Engineer: The target is a DNA-binding transcriptional regulator of the ArsR family, from Actinomycetes: MRYRHPDRDQIRIDGVLSALGHPVRLAAVRVLDQGGRRNCGSVLEALGVAAKSTMTHHWRVLRESGVIRQEPSGRENLLTLRRDDLDARYPGLLDAALAGARTDGAEPSDAPSTSGGDARSTTGDRPRPQAGPGSTR

The starting design is a 65-residue minibinder: SEAERRQRRMRALRKLIRQVKAFIARFIRENAGSDDPGMTRALLKEYRSILRHIQKLLAALEAMQ

Computed backbone of the complex, before any changes:
Amino acid sequence: MRYRHPDRDQIRIDGVLSALGHPVRLAAVRVLDQGGRRNCGSVLEALGVAAKSTMTHHWRVLRESGVIRQEPSGRENLLTLRRDDLDARYPGLLDAALAGARTDGAEPSDAPSTSGGDARSTTGDRPRPQAGPGSTR
Amino acid sequence: SEAERRQRRMRALRKLIRQVKAFIARFIRENAGSDDPGMTRALLKEYRSILRHIQKLLAALEAMQ
């Protein structure tokens, strides 16, 4: 409607990979994959991003690369993955990117990956920066 | 035919693999002196993971011949 999107055949691999090569953008794409069509505010909440202006640039990068479609709907913007276009243009690329995102998202903490409720070592307590070497409890 | 569709998909995946490899090579070259080597390493890991998944898709199709 008011936003311009590249046609399917104008989508380029370098643009797609560069757009997906940012943690915030990749997380946003993962959210859209799970939720289908979502307004920008809903995606911001899922990402924990407080500043809308921070995301305006990221939406533009994703839109211009052909990864997402952005459509105005009233006072909102609705975002969707351009899965059909990406799958037709680069079969397997989007799924491969999302598989990688799930892996990294599932292991955000390189410190004890067992820290998900595993407090047995107590090194997983709230203050991870154990100032002294005596962080072993 | 199904065989022709499979062959077209395999060719598309092979092309995609070459394109992703070329992109990774450029990424490494362009980020060799990065101000944020940890971010560069994390992104490279992501791009290589993408490449591996595409290669697995191709291998699955090859096994169906």

Where do they meet?

Analyst: The structures and binding effects here are all predictions, not experimental findings. The site includes the target's helical residues Ile13, Asp14 and Leu17, a loop at Gly21 and His22, and a stretch from Tyr90 to Ala99. The binder's first helix lies against target Ile13, Asp14, Leu17, Tyr90, Pro91 and Leu93. Its second helix covers target Leu17, Gly21, Pro23, Ala96, Ala97 and Ala99.

Engineer: Binder Leu16, in the first helix, rests against target Tyr90 and Leu93. Suppose L16W were present. Would this be a poorer binder?

Analyst: Yes, a far poorer one is predicted, with no reliable placement on the target. The bulky indole probably cannot fit where leucine does. The start remains our working design, the best so far, on which each trial builds.

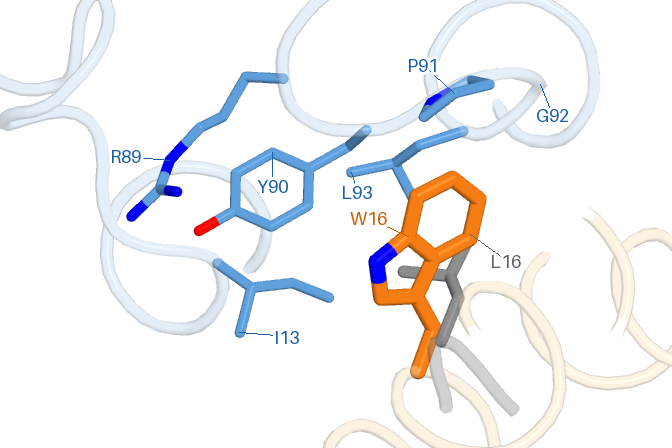
L16W near target Tyr90 and Leu93, with the old side chain gray, the new one orange and target residues blue. Dashes in these pictures mark polar contacts in a single prediction; the discussion ignores those that don't recur across predictions.

Engineer: Binder Ile54, in the second helix, grazes target Gly92, Leu93 and Ala96. Should I prioritize I54V?

Analyst: No particular reason; predicted binding is about the same, so Ile54 stays. The binder shifts, and valine still brushes target Gly92 and Ala96. Such light contact seems to tolerate losing a carbon.

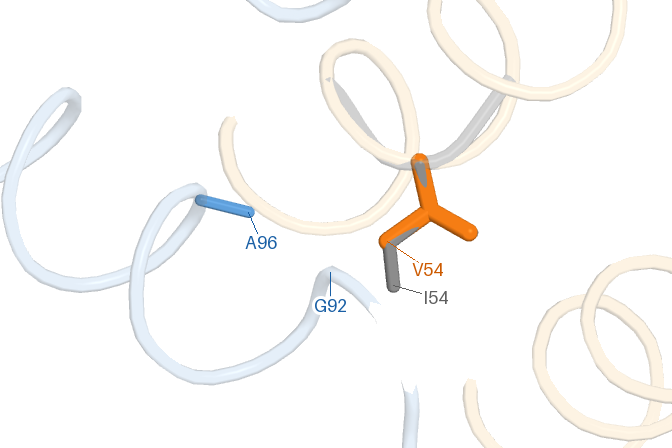
I54V beside target Gly92 and Ala96, with the old binder laid onto the new pose.

Engineer: Binder Tyr47, in the second helix, touches target Leu17 and Gly21 and hydrogen-bonds to the Leu17 backbone. Is the Y47L variant a weaker or stronger partner?

Analyst: Much weaker, by prediction. Leucine still meets target Leu17 but loses Gly21 and has no hydroxyl for the bond. In the shifted pose, binder Phe23 gains target Ser18, while binder Met39 and Ile50 lose target Pro23 and Ala96, respectively. Tyrosine's reach and hydroxyl likely both help seat this helix.

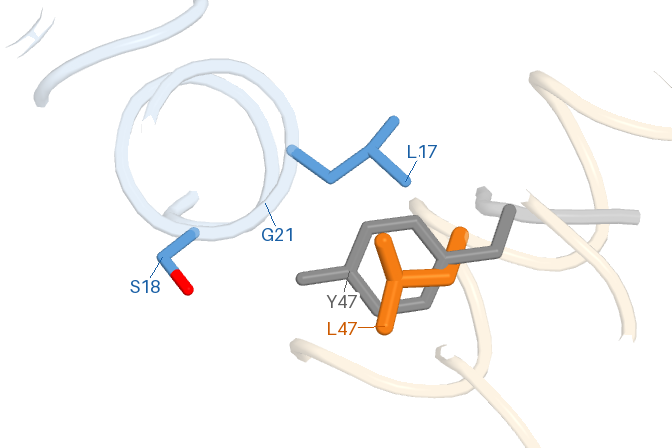
Y47L with target Leu17, Ser18 and Gly21.

Engineer: In the first helix, Leu16 meets target Tyr90 and Leu93, and Gln19 meets target Ile13. Should L16F with Q19W be avoided?

Analyst: Yes, predicted binding drops sharply, and no dependable pose emerges. Two larger aromatic side chains may crowd this face, though the trial cannot assign blame to either.

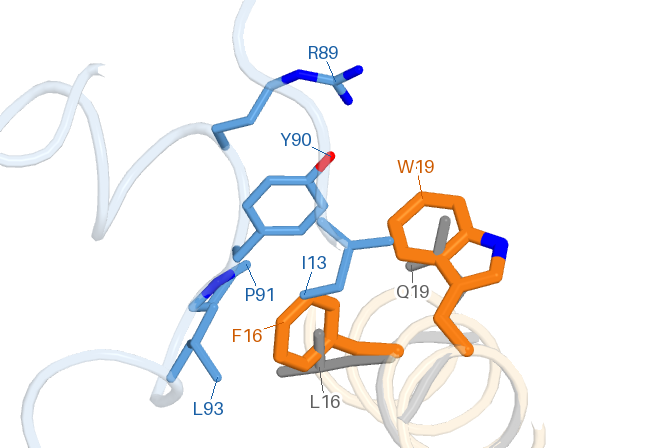
L16F and Q19W laid onto the earlier pose, near target Ile13, Tyr90 and Leu93.

Engineer: Binder Leu43, in the second helix, sits against target Gly21. Suppose it became arginine, L43R. Would binding be poorer?

Analyst: No, it is predicted to be better, and L43R enters the working design. Arginine hydrogen-bonds to the backbone of target Ser18, despite lying near the like charge of target Arg25. Binder Ile50 gains target Leu17, although binder Met39 loses target Pro23 and binder Tyr47 loses its hydrogen bond. A polar side chain may suit this accessible backbone better than leucine does.

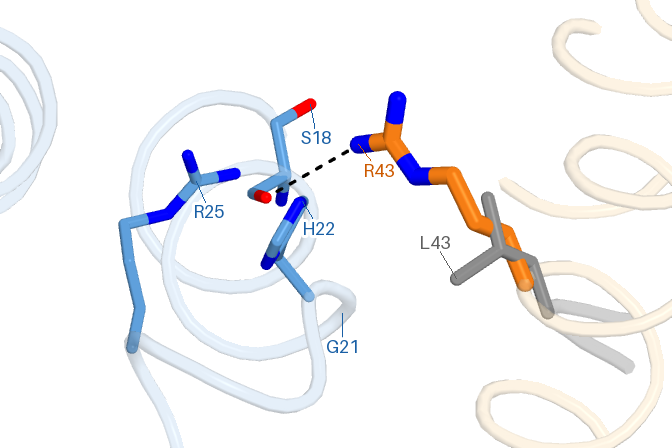
L43R among target Ser18, Gly21, His22 and Arg25.

Engineer: Binder Leu13, in the first helix, only brushes target Pro91. Should I prioritize L13R?

Analyst: No, deprioritize it; computed binding falls steeply, and the binder has no clear placement. That faint original contact does not explain so large a loss.

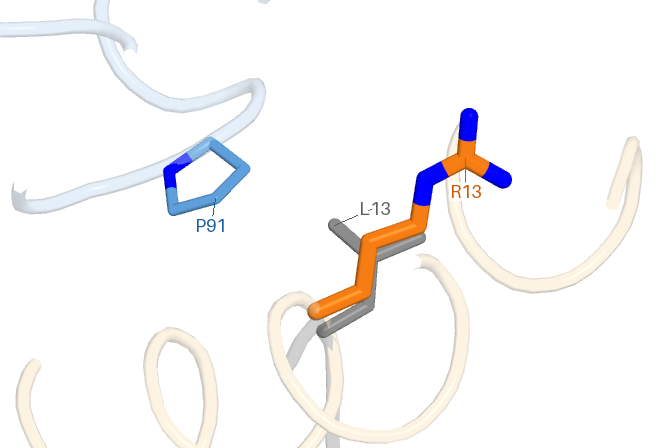
L13R next to target Pro91.

Engineer: Now pair L13Y, at that same spot by target Pro91, with F23M. Binder Phe23, also in the first helix, lies against target Asp14 and Leu17. Is this variant weaker or stronger?

Analyst: Far weaker, the predictions suggest, again without a trustworthy pose. Losing the flat ring over target Leu17 could hurt, as could replacing binder Leu13, but the effects are not separated.

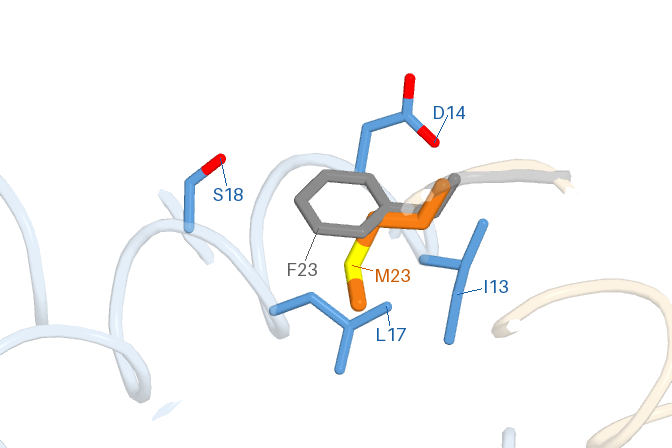
F23M laid onto the earlier pose, near target Asp14, Leu17 and Ser18.

Engineer: Binder Ala32 is in a loop and has no lasting target contact. Should A32P be avoided?

Analyst: Not necessarily; it is modelled as neutral and is not carried forward. Proline makes no steady contact either, though binder Glu46 now touches target Leu26. The loop presumably tolerates proline's restricted backbone.

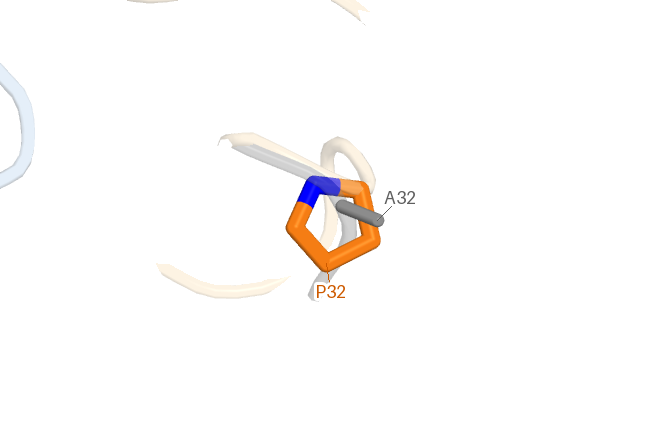
A32P, with the old binder laid onto the new pose and no target residue close enough to draw.

Engineer: Back at binder Leu16, against target Tyr90 and Leu93, suppose L16Y were present. Would the binder be poorer?

Analyst: Yes, much poorer in the prediction, with no convincing bound arrangement. Every variant with an aromatic residue here fares badly, which suggests a space suited to leucine's smaller, branched shape.

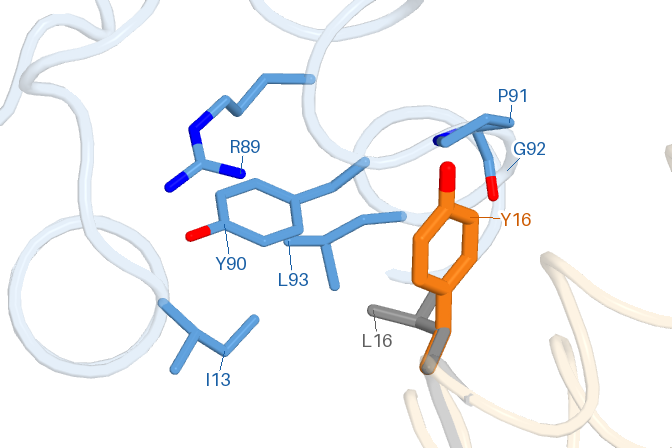
L16Y laid onto the earlier pose, beside target Tyr90 and Leu93.

Engineer: In the second helix, Arg43 bonds to the backbone of target Ser18, and His53 rests on target Ala96 and Ala99. Should I prioritize R43D with H53N?

Analyst: No particular reason; expected binding barely changes, and neither is kept. The pose moves, with binder Asp43 forming a salt bridge to target Arg137, which binder Met39 also touches. Binder Asn53 contacts target Ala96 and hydrogen-bonds to its backbone. New polar contacts may offset those lost, or one mutation may mask the other.

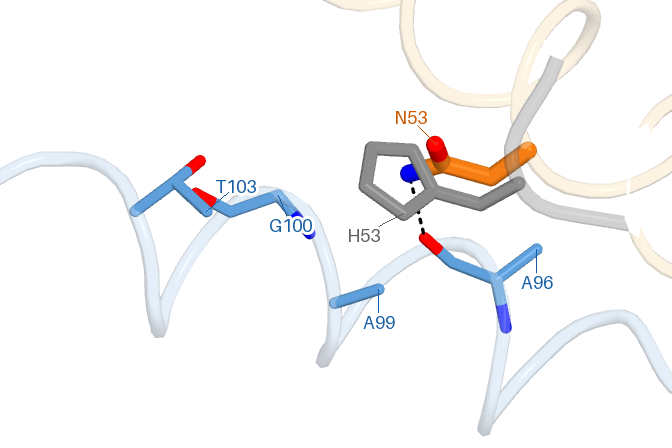
H53N with target Ala96, Ala99, Gly100 and Thr103.

Engineer: Binder Arg26, in the first helix, forms a salt bridge with target Asp14. Binder Glu46, in the second, sits near the like charge of target Asp104. Does R26Y with E46Y make a weaker or stronger partner?

Analyst: Stronger, as predicted, and both join the working design. Binder Tyr26 has no steady contact, but Tyr46 lies against target Leu20, Gly21, Leu26 and Ala97 and hydrogen-bonds to the Ala97 backbone. As the pose adjusts, binder Arg43 and Tyr47 bond to the backbones of target Gly21 and Leu17, respectively, while binder Ile50 leaves Leu17. Trading charge repulsion for nonpolar contact is a plausible cause, though this pair alone cannot establish it.

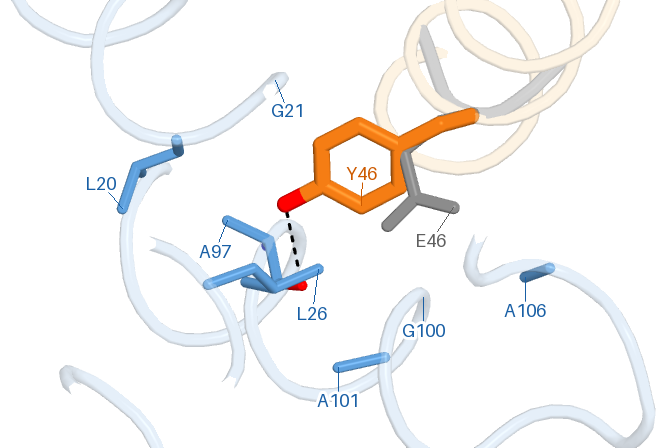
E46Y among target Leu20, Gly21, Leu26 and Ala97, with the old binder laid onto the new pose.

Engineer: In the first helix, Val20 now grazes target Ile13 and Leu17, while Phe23 covers target Asp14 and Leu17. Should V20L with F23Q be avoided?

Analyst: Yes, modelled binding drops a long way. Leucine meets its target neighbors more fully and glutamine retains phenylalanine's, but the binder moves, and its Tyr47 loses both the bond to target Leu17 and contact with Gly21. Added bulk or added polarity in one helix may unseat the other.

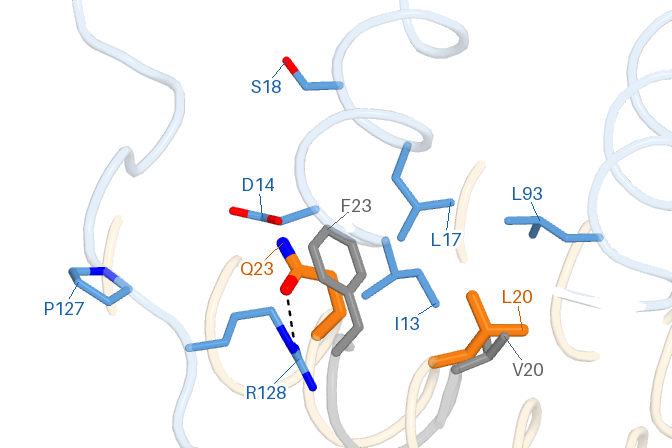
V20L and F23Q near target Ile13, Asp14 and Leu17.

Engineer: Binder Tyr26 has no stable target partner. Suppose Y26R restored the arginine. Would binding be poorer?

Analyst: No, it is predicted to be about as good, so Tyr26 stays. The pose shifts and the salt bridge to target Asp14 returns without evident benefit, perhaps because water competes for these charges. This points to E46Y as the source of the earlier pair's gain.

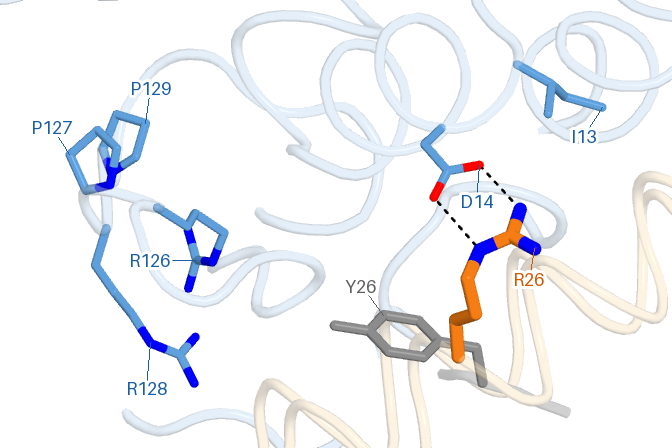
Y26R beside target Ile13 and Asp14.

Engineer: Binder Arg43 bonds to the backbone of target Gly21. Binder Tyr47 bonds to that of target Leu17 and touches both residues. Should I prioritize R43K with Y47R?

Analyst: No, deprioritize it; predicted binding falls heavily. Lysine touches target His22, and the new arginine contacts and bonds to target Gly21 but leaves Leu17. The shifted first helix gains some contacts while losing target Pro91, and binder Tyr46 loses target Leu20 and its bond to Ala97. Given Y47L, removing the tyrosine is the likelier cause, though R43K may contribute.

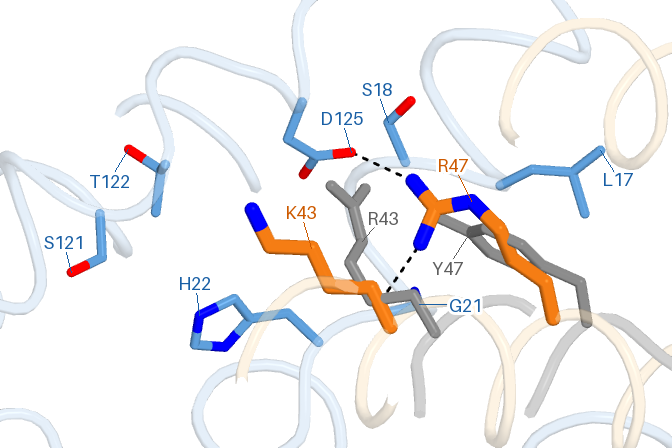
R43K and Y47R with target Leu17, Gly21 and His22.

Engineer: Binder Ala42, in the second helix, makes no consistent target contact. Is the A42F variant weaker or stronger?

Analyst: Apparently neither, by prediction, so Ala42 stays. In a shifted pose, the ring reaches target Pro23, Asp110, Ala111 and Pro112. The last three may belong to a flexible stretch where added contact brings little.

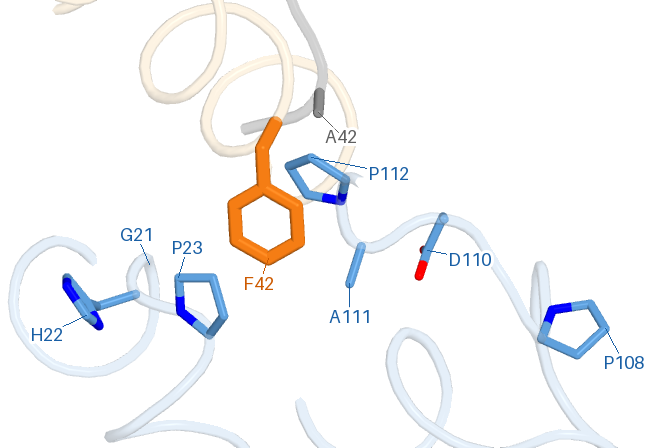
A42F near target Pro23, Asp110, Ala111 and Pro112.

Engineer: Binder Lys45, on the same helix, also lacks a steady partner. Should K45S be avoided?

Analyst: Not necessarily; its computed effect is neutral, and it is not kept. The binder shifts and serine just grazes target Asp104, which suggests a peripheral position.

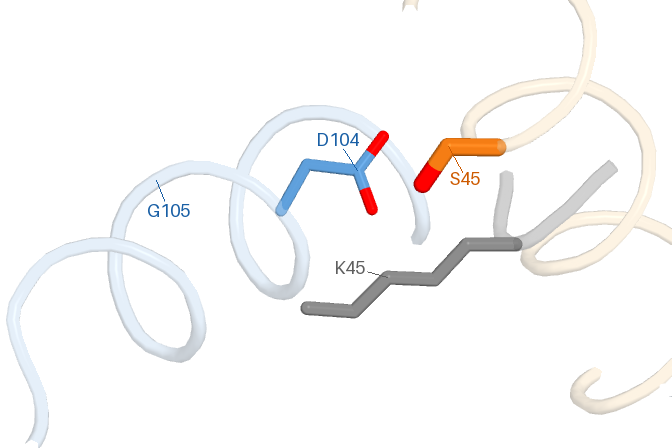
K45S beside target Asp104 and Gly105.

Engineer: Met39, in the working design's second helix, has no regular target contact. Suppose M39L were present. Would the binder be poorer?

Analyst: No, it is expected to be about as good, and Met39 remains. Leucine finds no steady partner either. The pose moves and binder Ala12 loses target Pro91, a contact that seems dispensable.

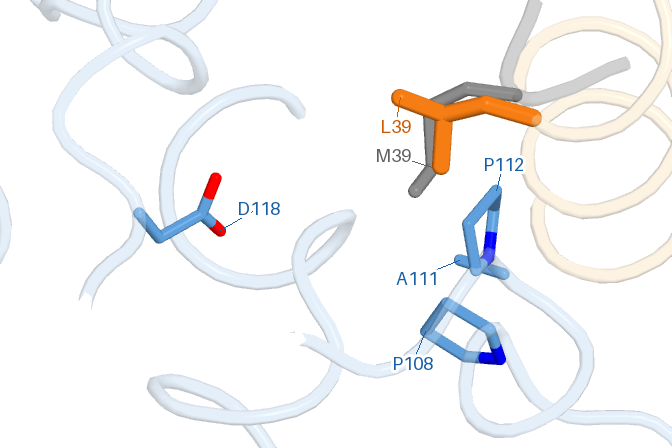
M39L with target Pro108, Ala111, Pro112 and Asp118.

Engineer: Binder Tyr46 touches target Leu20, Gly21, Leu26 and Ala97 and bonds to the Ala97 backbone. Should I prioritize Y46I?

Analyst: Yes, prioritize it; predicted binding rises, and this becomes the working design. Isoleucine gives up the hydrogen bond and settles against target Gly21, His22, Pro23 and Leu26. With the shift, binder Val20, Phe23 and Met39 gain target Leu17, Ser18 and His22, respectively, while binder Ala12 loses target Pro91. A compact hydrophobic side chain probably lets both helices sit better around this loop.

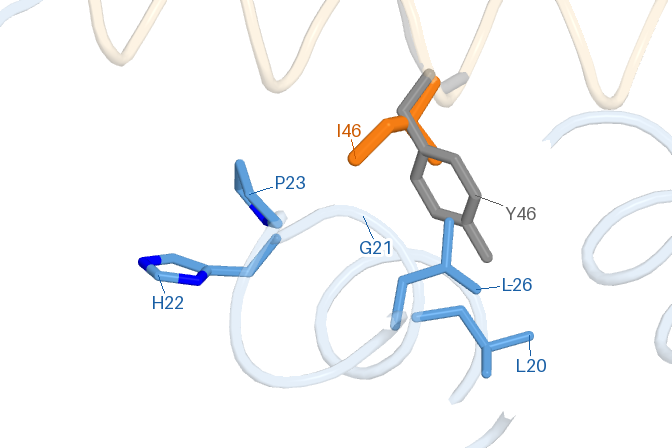
Y46I against target Gly21, His22, Pro23 and Leu26, with the old binder laid onto the new pose.

Engineer: Which design is best overall?

Analyst: The one carrying R26Y, L43R and E46I relative to the start. It has a confidently modelled interface and is predicted to bind far better than the starting design: SEAERRQRRMRALRKLIRQVKAFIAYFIRENAGSDDPGMTRARLKIYRSILRHIQKLLAALEAMQ

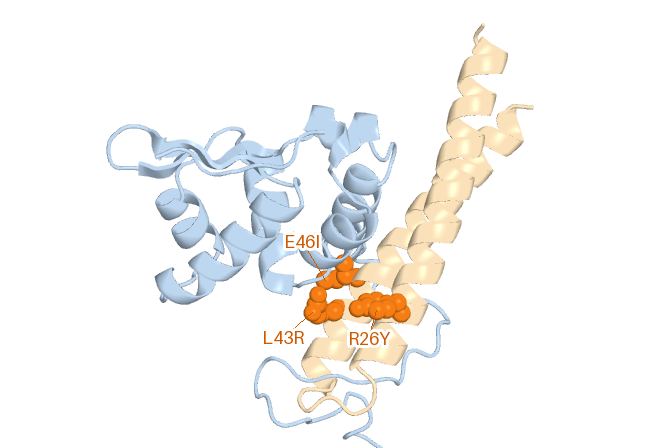
The whole final complex, with the target pale blue, the binder pale orange and side chains that differ from the start as orange spheres.

Engineer: What does this target want from a binder?

Analyst: On the first helix, the predictions favor leucine at 16 against target Tyr90 and Leu93, with Val20 and Phe23 over target Leu17. On the second, they favor tyrosine at 47, bonding to the target backbone at Leu17 and Gly21, and a hydrophobic residue at 46 near target Leu26, with isoleucine ahead of tyrosine. Position 43 seems to suit a polar side chain: the final arginine bonds to the backbones of target Ser18 and Gly21 and forms a salt bridge with target Asp125. Binder Ile50, His53 and Ile54 cover the target's alanines at 96, 97 and 99.

The predictions disfavor aromatics at binder position 16, arginine at 13, replacing Tyr47, and the paired mutations that remove Phe23. The single mutations at 26, 32, 39, 42, 45 and 54 change little, even when they add contacts, so fit around target Leu17 and the Gly21 loop appears to matter more than a wider interface.